# Tuning a nanobody against a Streptomyces substrate-binding domain

The starting design is a 120-residue nanobody (VHH) aimed at a substrate-binding domain-containing protein from Streptomyces.

Target: MVLPGPDDPPPPRDDEGRVVGAAQATHLAWRGHVRIGYVHPADPRLGPMSDRRHAGADETVRRLGLPMVPSRRMPDDGDFTPILRSWLVQAPVTAIAAFNDDVALAILNAAWVLGVEVPSEPAVIGADDIAAARYACPPLTTIRGSNKPFGAMLAGWVLQRLDAGGVAPPSSDEPPVWTPDIVARASA

Starting nanobody: QVQLQESGGGLVQAGGSLRLSCAASGSLSNLIMMGWYRQAPGKQRELVAAISKNGATDYANSVKGRFTISRDNAANTVYLQMNSLKPEDTAVYYCNVVLYVSVIGFNIYWGQGTQVTVSS

Structure prediction before any mutation:
Amino acid sequence: MVLPGPDDPPPPRDDEGRVVGAAQATHLAWRGHVRIGYVHPADPRLGPMSDRRHAGADETVRRLGLPMVPSRRMPDDGDFTPILRSWLVQAPVTAIAAFNDDVALAILNAAWVLGVEVPSEPAVIGADDIAAARYACPPLTTIRGSNKPFGAMLAGWVLQRLDAGGVAPPSSDEPPVWTPDIVARASA
Amino acid sequence: QVQLQESGGGLVQAGGSLRLSCAASGSLSNLIMMGWYRQAPGKQRELVAAISKNGATDYANSVKGRFTISRDNAANTVYLQMNSLKPEDTAVYYCNVVLYVSVIGFNIYWGQGTQVTVSS
């Protein structure tokens, strides 16, 4: 079984949270952002999962040579407006990875209140692809995942990275691997 | 495959200027960013400046205001203008290119490096 080269970390099959954050940061870097921020949910019970997503984003930008990913926390009342204003003025990021779509929607509302344009000032990416994401203003770029057979995921990576020298298919008896996909809309 | 060729290094007195160039051959259609790193003897390689495919830039604090990264998209070349050079800027300077591969993956390509020596 061959994974992509050493610049692509093999995802641990059980670290979904880091994988989500990595996908968010990789997409934002692919869109040209060099200063990426992260927003945690208000609910402290989600803190451990949010920390893993933040770590995944931070590890990704570190591998890219980009600045560490600063973070802010959604306030309990869901009003991100003062935090977004302060952040954009004092230590500007150009893109924000949100813990999930609910957090992303609150950021979009704050941007609308402030009169700043998404994705240009800043871009916003969520996670989960909840039904409301397609109707956000602008429609929300997000992460959707599925459990794919490990062999299908690996075969796609191998075909992209190798010359024409074929690789034996991976074992079909391995468990499915949760894999992220980008649902690209207008917010990032 | 992307191949990188740096040029423009050399010996310069403190306070002087140098301009580094890095030409990339091969396809950059999946470019995320290009950058300049440096490594002094006995130290880790560190970021100096980065430029995204869209022209967004980032700089190490130690070089802000003195160094400028820029890119010529038509020539697939990235530049580092280094002004007000100090002896602590002495290092081998490497360019790199980062190309998108997958939703969580990318490849990094490095040049061979060019020596910059700043005499006191």

With residues numbered sequentially along each chain, CDR1 rests on the target's Ala29, Trp30, Leu64 and Leu66. CDR2 hydrogen-bonds to the target backbone between Trp30 and Arg35, while CDR3 covers a largely nonpolar surface including Ala22, Ala23, Leu64, Pro180 and Ile182.

All structures and outcomes here are computed predictions, and real binding may differ. Each round is compared with the reference, the best design up to that point.

## Round 1: V101H

V101H, placed in the reference, shifts predicted binding very unfavorably. The binder's Val101 in CDR3 only grazes target Gln160, yet the histidine variant cannot be placed reliably. So faint a contact doesn't explain this; valine may be supporting the loop's shape.

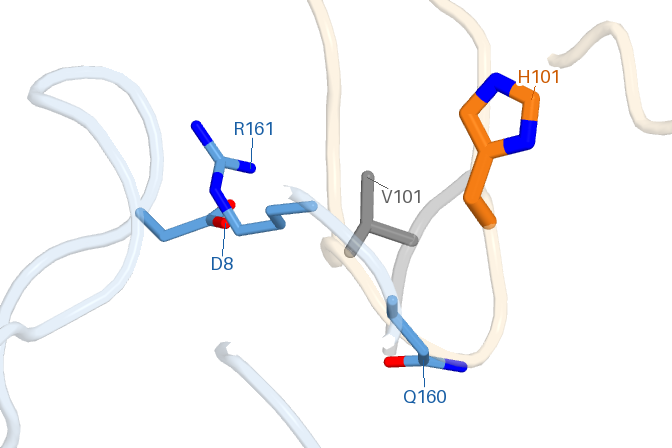
V101H overlaid on the reference pose near target Asp8, Gln160 and Arg161, with the old side chain gray, the new one orange and target residues blue. Dashes in these pictures mark polar contacts in a single prediction; only those that persist from model to model count as bonds in the text.

## Round 2: V103S

Next is V103S, which greatly diminishes predicted binding. The binder's Val103 nestles against target Ala23, Pro180 and Ile182, and with serine no dependable binding mode emerges. A small hydroxyl is probably a poor substitute for valine's methyl groups on this greasy patch.

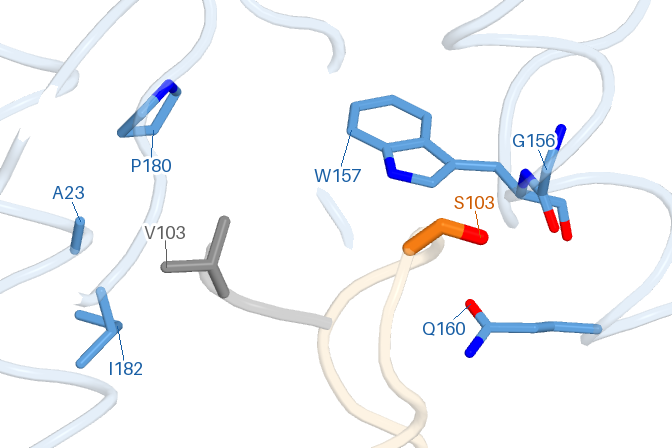
V103S overlaid on the reference pose, with target Ala23, Pro180 and Ile182.

## Round 3: N107A

The N107A variant is predicted to be a much weaker binder. The binder's Asn107 brushes target Arg161, whereas alanine makes no lasting contact. The nanobody also shifts, and its Val103 leaves target Ala23, suggesting that asparagine helps position CDR3.

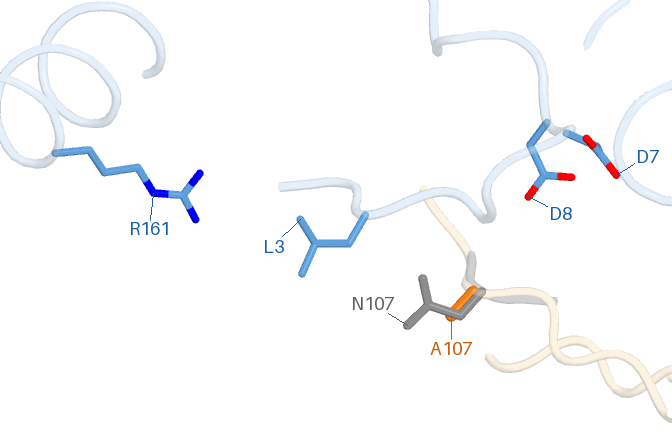
N107A with target Asp7, Asp8 and Arg161.

## Round 4: A56F

A56F moves predicted binding in an unfavorable direction. In CDR2, both alanine and phenylalanine lie against target Val34. The ring finds no additional partner and may be too bulky beside the neighboring backbone hydrogen bonds.

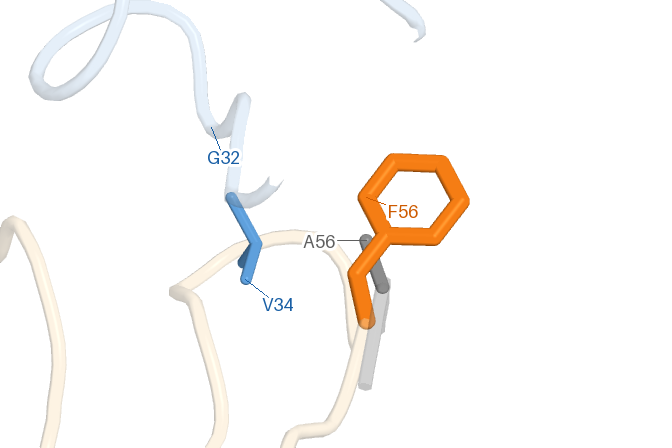
A56F with target Gly32 and Val34.

## Round 5: L31F

With L31F, modelled binding is sharply diminished. Leu31 in CDR1 skims target Trp30, while phenylalanine has no consistent target partner. A salt bridge appears between binder Asp58 and target Arg35, so the contacts hardly account for the drop. The ring may disturb CDR1 itself.

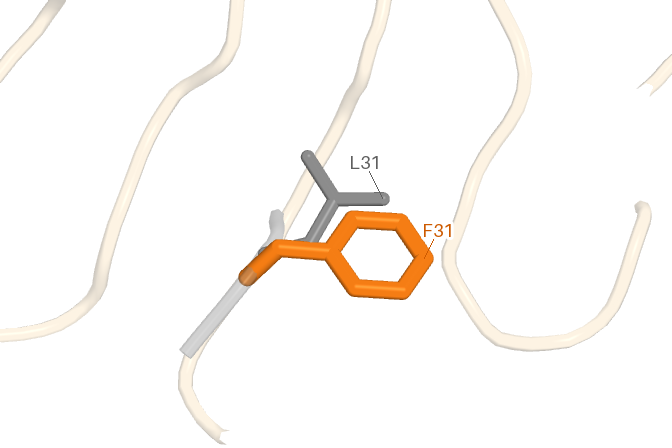
L31F, with no target residue close enough to draw.

## Round 6: G105K

The G105K variant is a stronger binder in the prediction and becomes the reference. Neither glycine nor lysine at this CDR3 position holds a target contact. Elsewhere, binder Ile104 gains target Thr179, and binder Asn54 loses its nonpolar contact with target Gly32. Replacing glycine may stiffen the loop, or the positive charge may suit nearby target Asp8, but both are inferences.

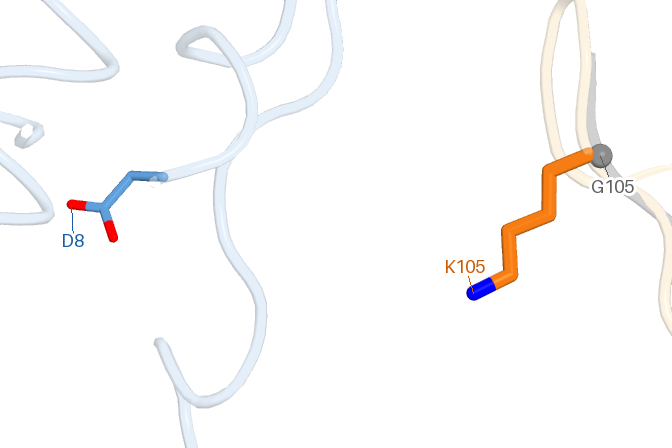
G105K with target Asp8.

## Round 7: I104L

I104L shifts expected binding unfavorably. Either side chain covers target Val19, Ala22 and Ala23, with leucine trading Thr179 for Pro180. That small exchange says little about the cause. Isoleucine, which branches closer to the backbone, may brace CDR3 better.

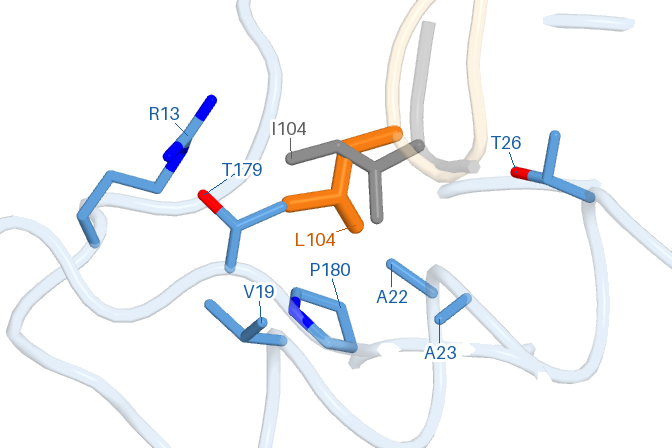
I104L with target Val19, Ala22, Ala23, Thr179 and Pro180.

## Round 8: D58N

Here the change is D58N, and predicted binding is enhanced, making this the new reference. Asparagine keeps the CDR2 contact with target Pro67 and adds a hydrogen bond to the target's Gly65 backbone. Unlike aspartate, its amide can donate to a carbonyl, which plausibly explains the gain. Meanwhile, binder Ile32 takes over from Met33 against target Leu64, and binder Ile104 releases target Thr179.

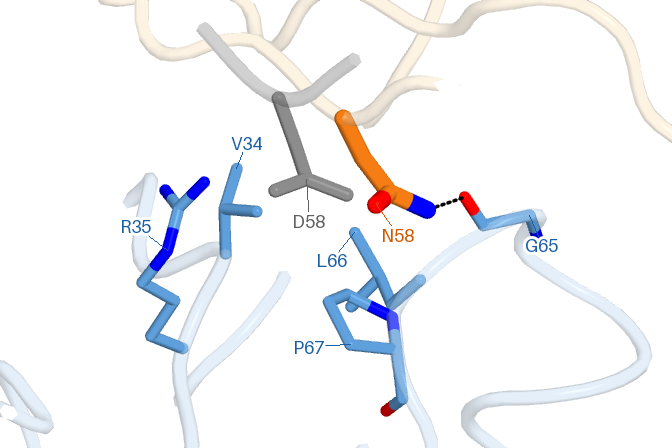
D58N with target Gly65, Leu66 and Pro67.

## Round 9: N58S and Y100G

The variant with N58S and Y100G is predicted to bind about as well as the reference, which stays. Binder Ser58 touches target Val34, giving up the Gly65 hydrogen bond and the Pro67 contact. Binder Tyr100 lies across target Thr26 and Trp30, whereas glycine scarcely reaches Trp30. Target Leu64 passes from binder Ile32 back to Met33.

The contacts don't explain why these losses cost so little, and the two changes could be offsetting each other.

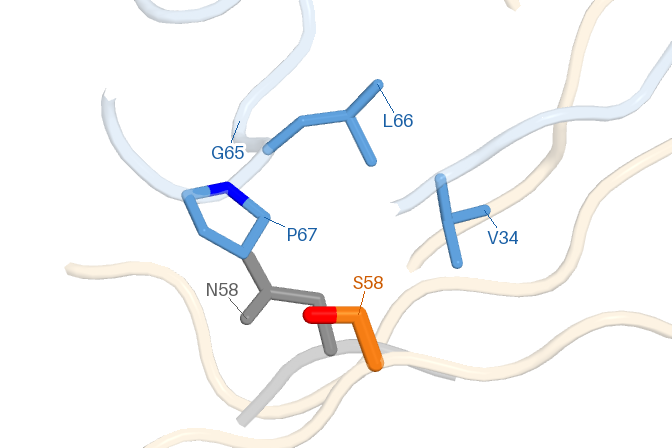
N58S with target Val34, Gly65 and Pro67.

## Round 10: K53R

K53R leaves predicted binding roughly where it is and is not kept. Both long, positive CDR2 residues hydrogen-bond to the backbone of target Trp30. Lysine leans on target Arg31 and arginine on Trp30 and Gly32, apparently an even trade.

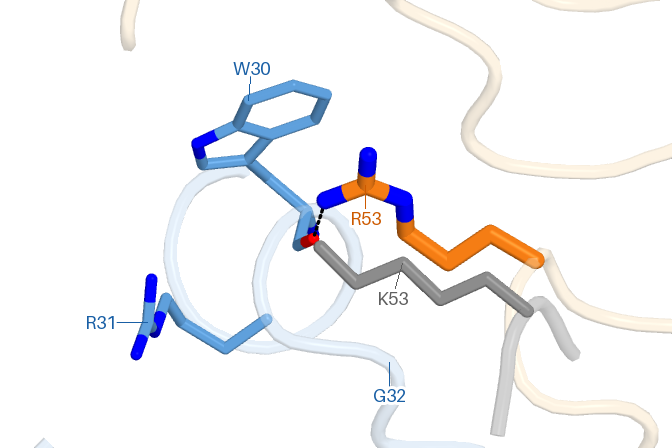
K53R with target Trp30, Arg31 and Gly32.

## Round 11: N30R and M33T

N30R and M33T together enhance modelled binding, and both enter the reference. In CDR1, Arg30 settles against target Trp30, which asparagine only brushes. Binder Thr33 keeps methionine's contact with target Leu66 and adds a hydrogen bond to the Leu64 backbone. Binder Ala50 also meets target Gly65.

Arginine's long, flat-ended side chain suits an aromatic surface, and threonine offers both a methyl and a hydroxyl. Either change, or both, could be responsible.

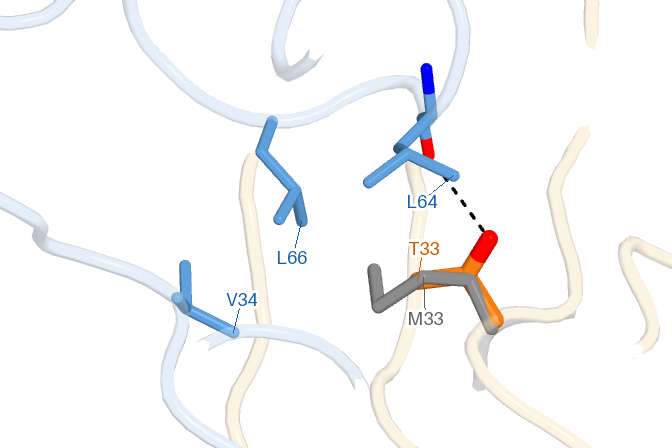
M33T with target Val34, Leu64 and Leu66.

## Round 12: Y100F and V103A

With Y100F and V103A, the nanobody is expected to be a far weaker binder. It shifts on the target, and Phe100 meets target Ala29 and Trp30 instead of Thr26 and Trp30. Binder Ala103 abandons valine's nonpolar patch for target Trp30 and a backbone hydrogen bond with His27.

Binder Ile32 loses target Ala29 and Trp30, and framework Tyr37 moves its hydrogen bond from target Gly65 to Arg62. Other new contacts fail to compensate. Round 2 makes the loss of valine a suspect, though neither change is isolated here.

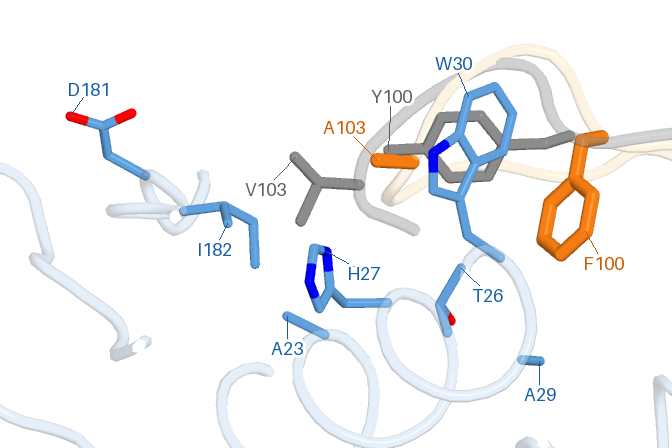
V103A and Y100F with target Ala23, Thr26, His27, Trp30 and Ile182.

## Round 13: N58Y

N58Y shifts predicted binding strongly for the worse. Tyrosine still touches target Leu66 and Pro67 but loses the Gly65 hydrogen bond. Binder Tyr37 and Ala50 also let go of target Gly65, and binder Thr57 loses its backbone bond to target Arg35. Since serine is tolerated in round 9 without bonding to Gly65, the likelier problem is bulk prying these neighbors away.

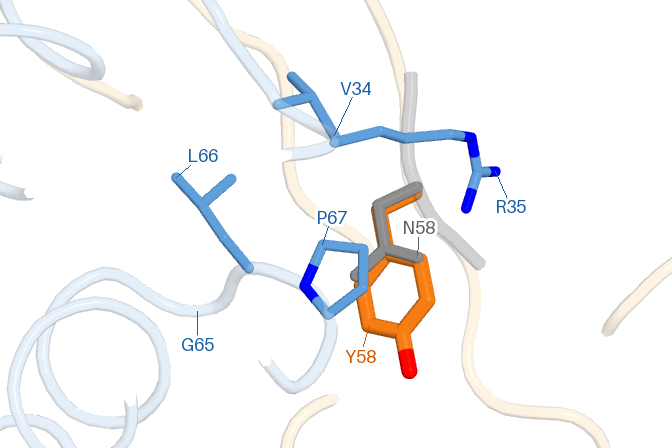
N58Y with target Arg35, Gly65, Leu66 and Pro67.

## Round 14: S52Q and Y100Q

This round pairs S52Q with Y100Q, and computed binding falls steeply. Binder Ser52 hydrogen-bonds to the target's Gly32 backbone, while the longer glutamine rests on Gly32 and bonds to the His33 backbone. Binder Gln100 makes only glancing contact with target Thr26 and Trp30.

Binder Val103 gains target Thr179, but Arg30 and Ile32 both come off target Trp30, and Ile32 off Ala29 too. That loosening of CDR1 may be the cost, though it cannot be assigned to either change.

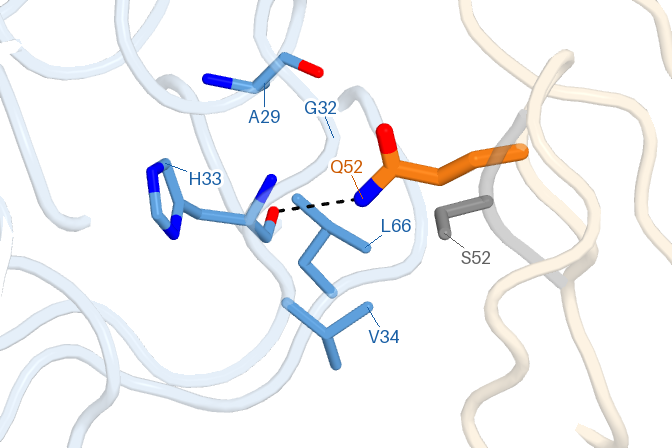
S52Q with target Ala29, Gly32 and His33.

## Round 15: N54H

The N54H variant is predicted to be about as effective as the reference and is not carried forward. Histidine preserves this CDR2 position's hydrogen bond to the target's Arg31 backbone and adds contact with Gly32. Binder Ser52 loses its own bond to target Gly32, perhaps cancelling any benefit.

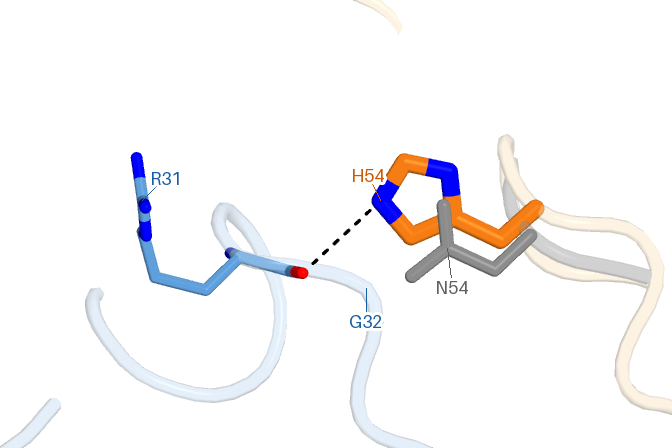
N54H with target Arg31 and Gly32.

## Round 16: V98W

V98W is very unfavorable for predicted binding. Val98 at the base of CDR3 sits against target Leu64, and the tryptophan variant yields no trustworthy placement. The large indole probably cannot fit against this helix.

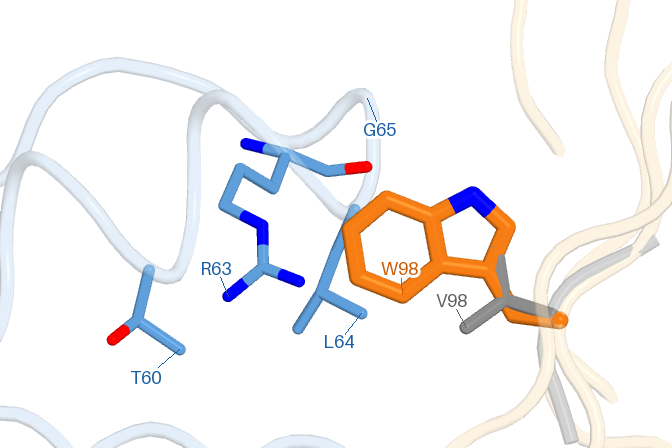
V98W overlaid on the reference pose, with target Arg63, Leu64 and Gly65.

## The resulting design

The best design is the one from round 11, carrying N30R, M33T, D58N and G105K. Its interface is modelled confidently, and it is predicted to bind far better than the start.

Final nanobody: QVQLQESGGGLVQAGGSLRLSCAASGSLSRLITMGWYRQAPGKQRELVAAISKNGATNYANSVKGRFTISRDNAANTVYLQMNSLKPEDTAVYYCNVVLYVSVIKFNIYWGQGTQVTVSS

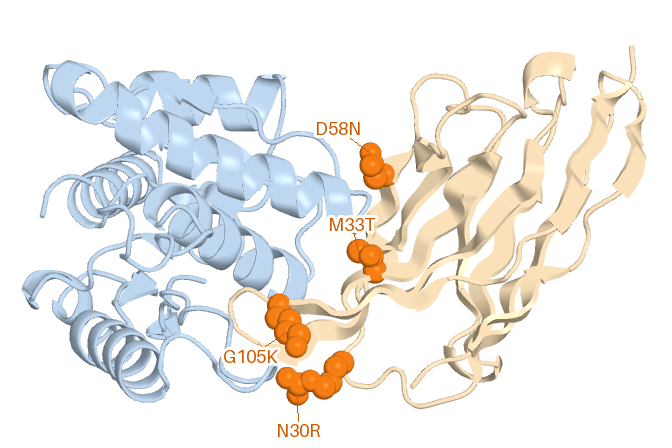
The final complex, with the target pale blue, the binder pale orange and the changed side chains as orange spheres.

## What this target wants

The predictions favor branched, nonpolar side chains in CDR3: Val103 on target Ala23, Pro180 and Ile182, Ile104 on Val19, Ala22 and Ala23, and compact Val98 on Leu64. They also favor keeping target Trp30 covered by binder Arg30 and Ile32.

Along the target's exposed backbone from Leu64 to Gly65, they favor small, neutral hydrogen-bond donors, namely binder Asn58 and Thr33, the latter tested only together with Arg30. Near the backbone of target Trp30 and Arg31, binder position 53 accepts lysine or arginine, and position 54 asparagine or histidine. Binder Tyr100 can give way to glycine, at least alongside Ser58.

The predictions disfavor aromatic bulk at binder positions 31, 56, 58 and 98, and shrinking Val103. Residues with little target contact also deserve care: Leu31, Val101 and Asn107 are best kept, and lysine is preferred over glycine at 105.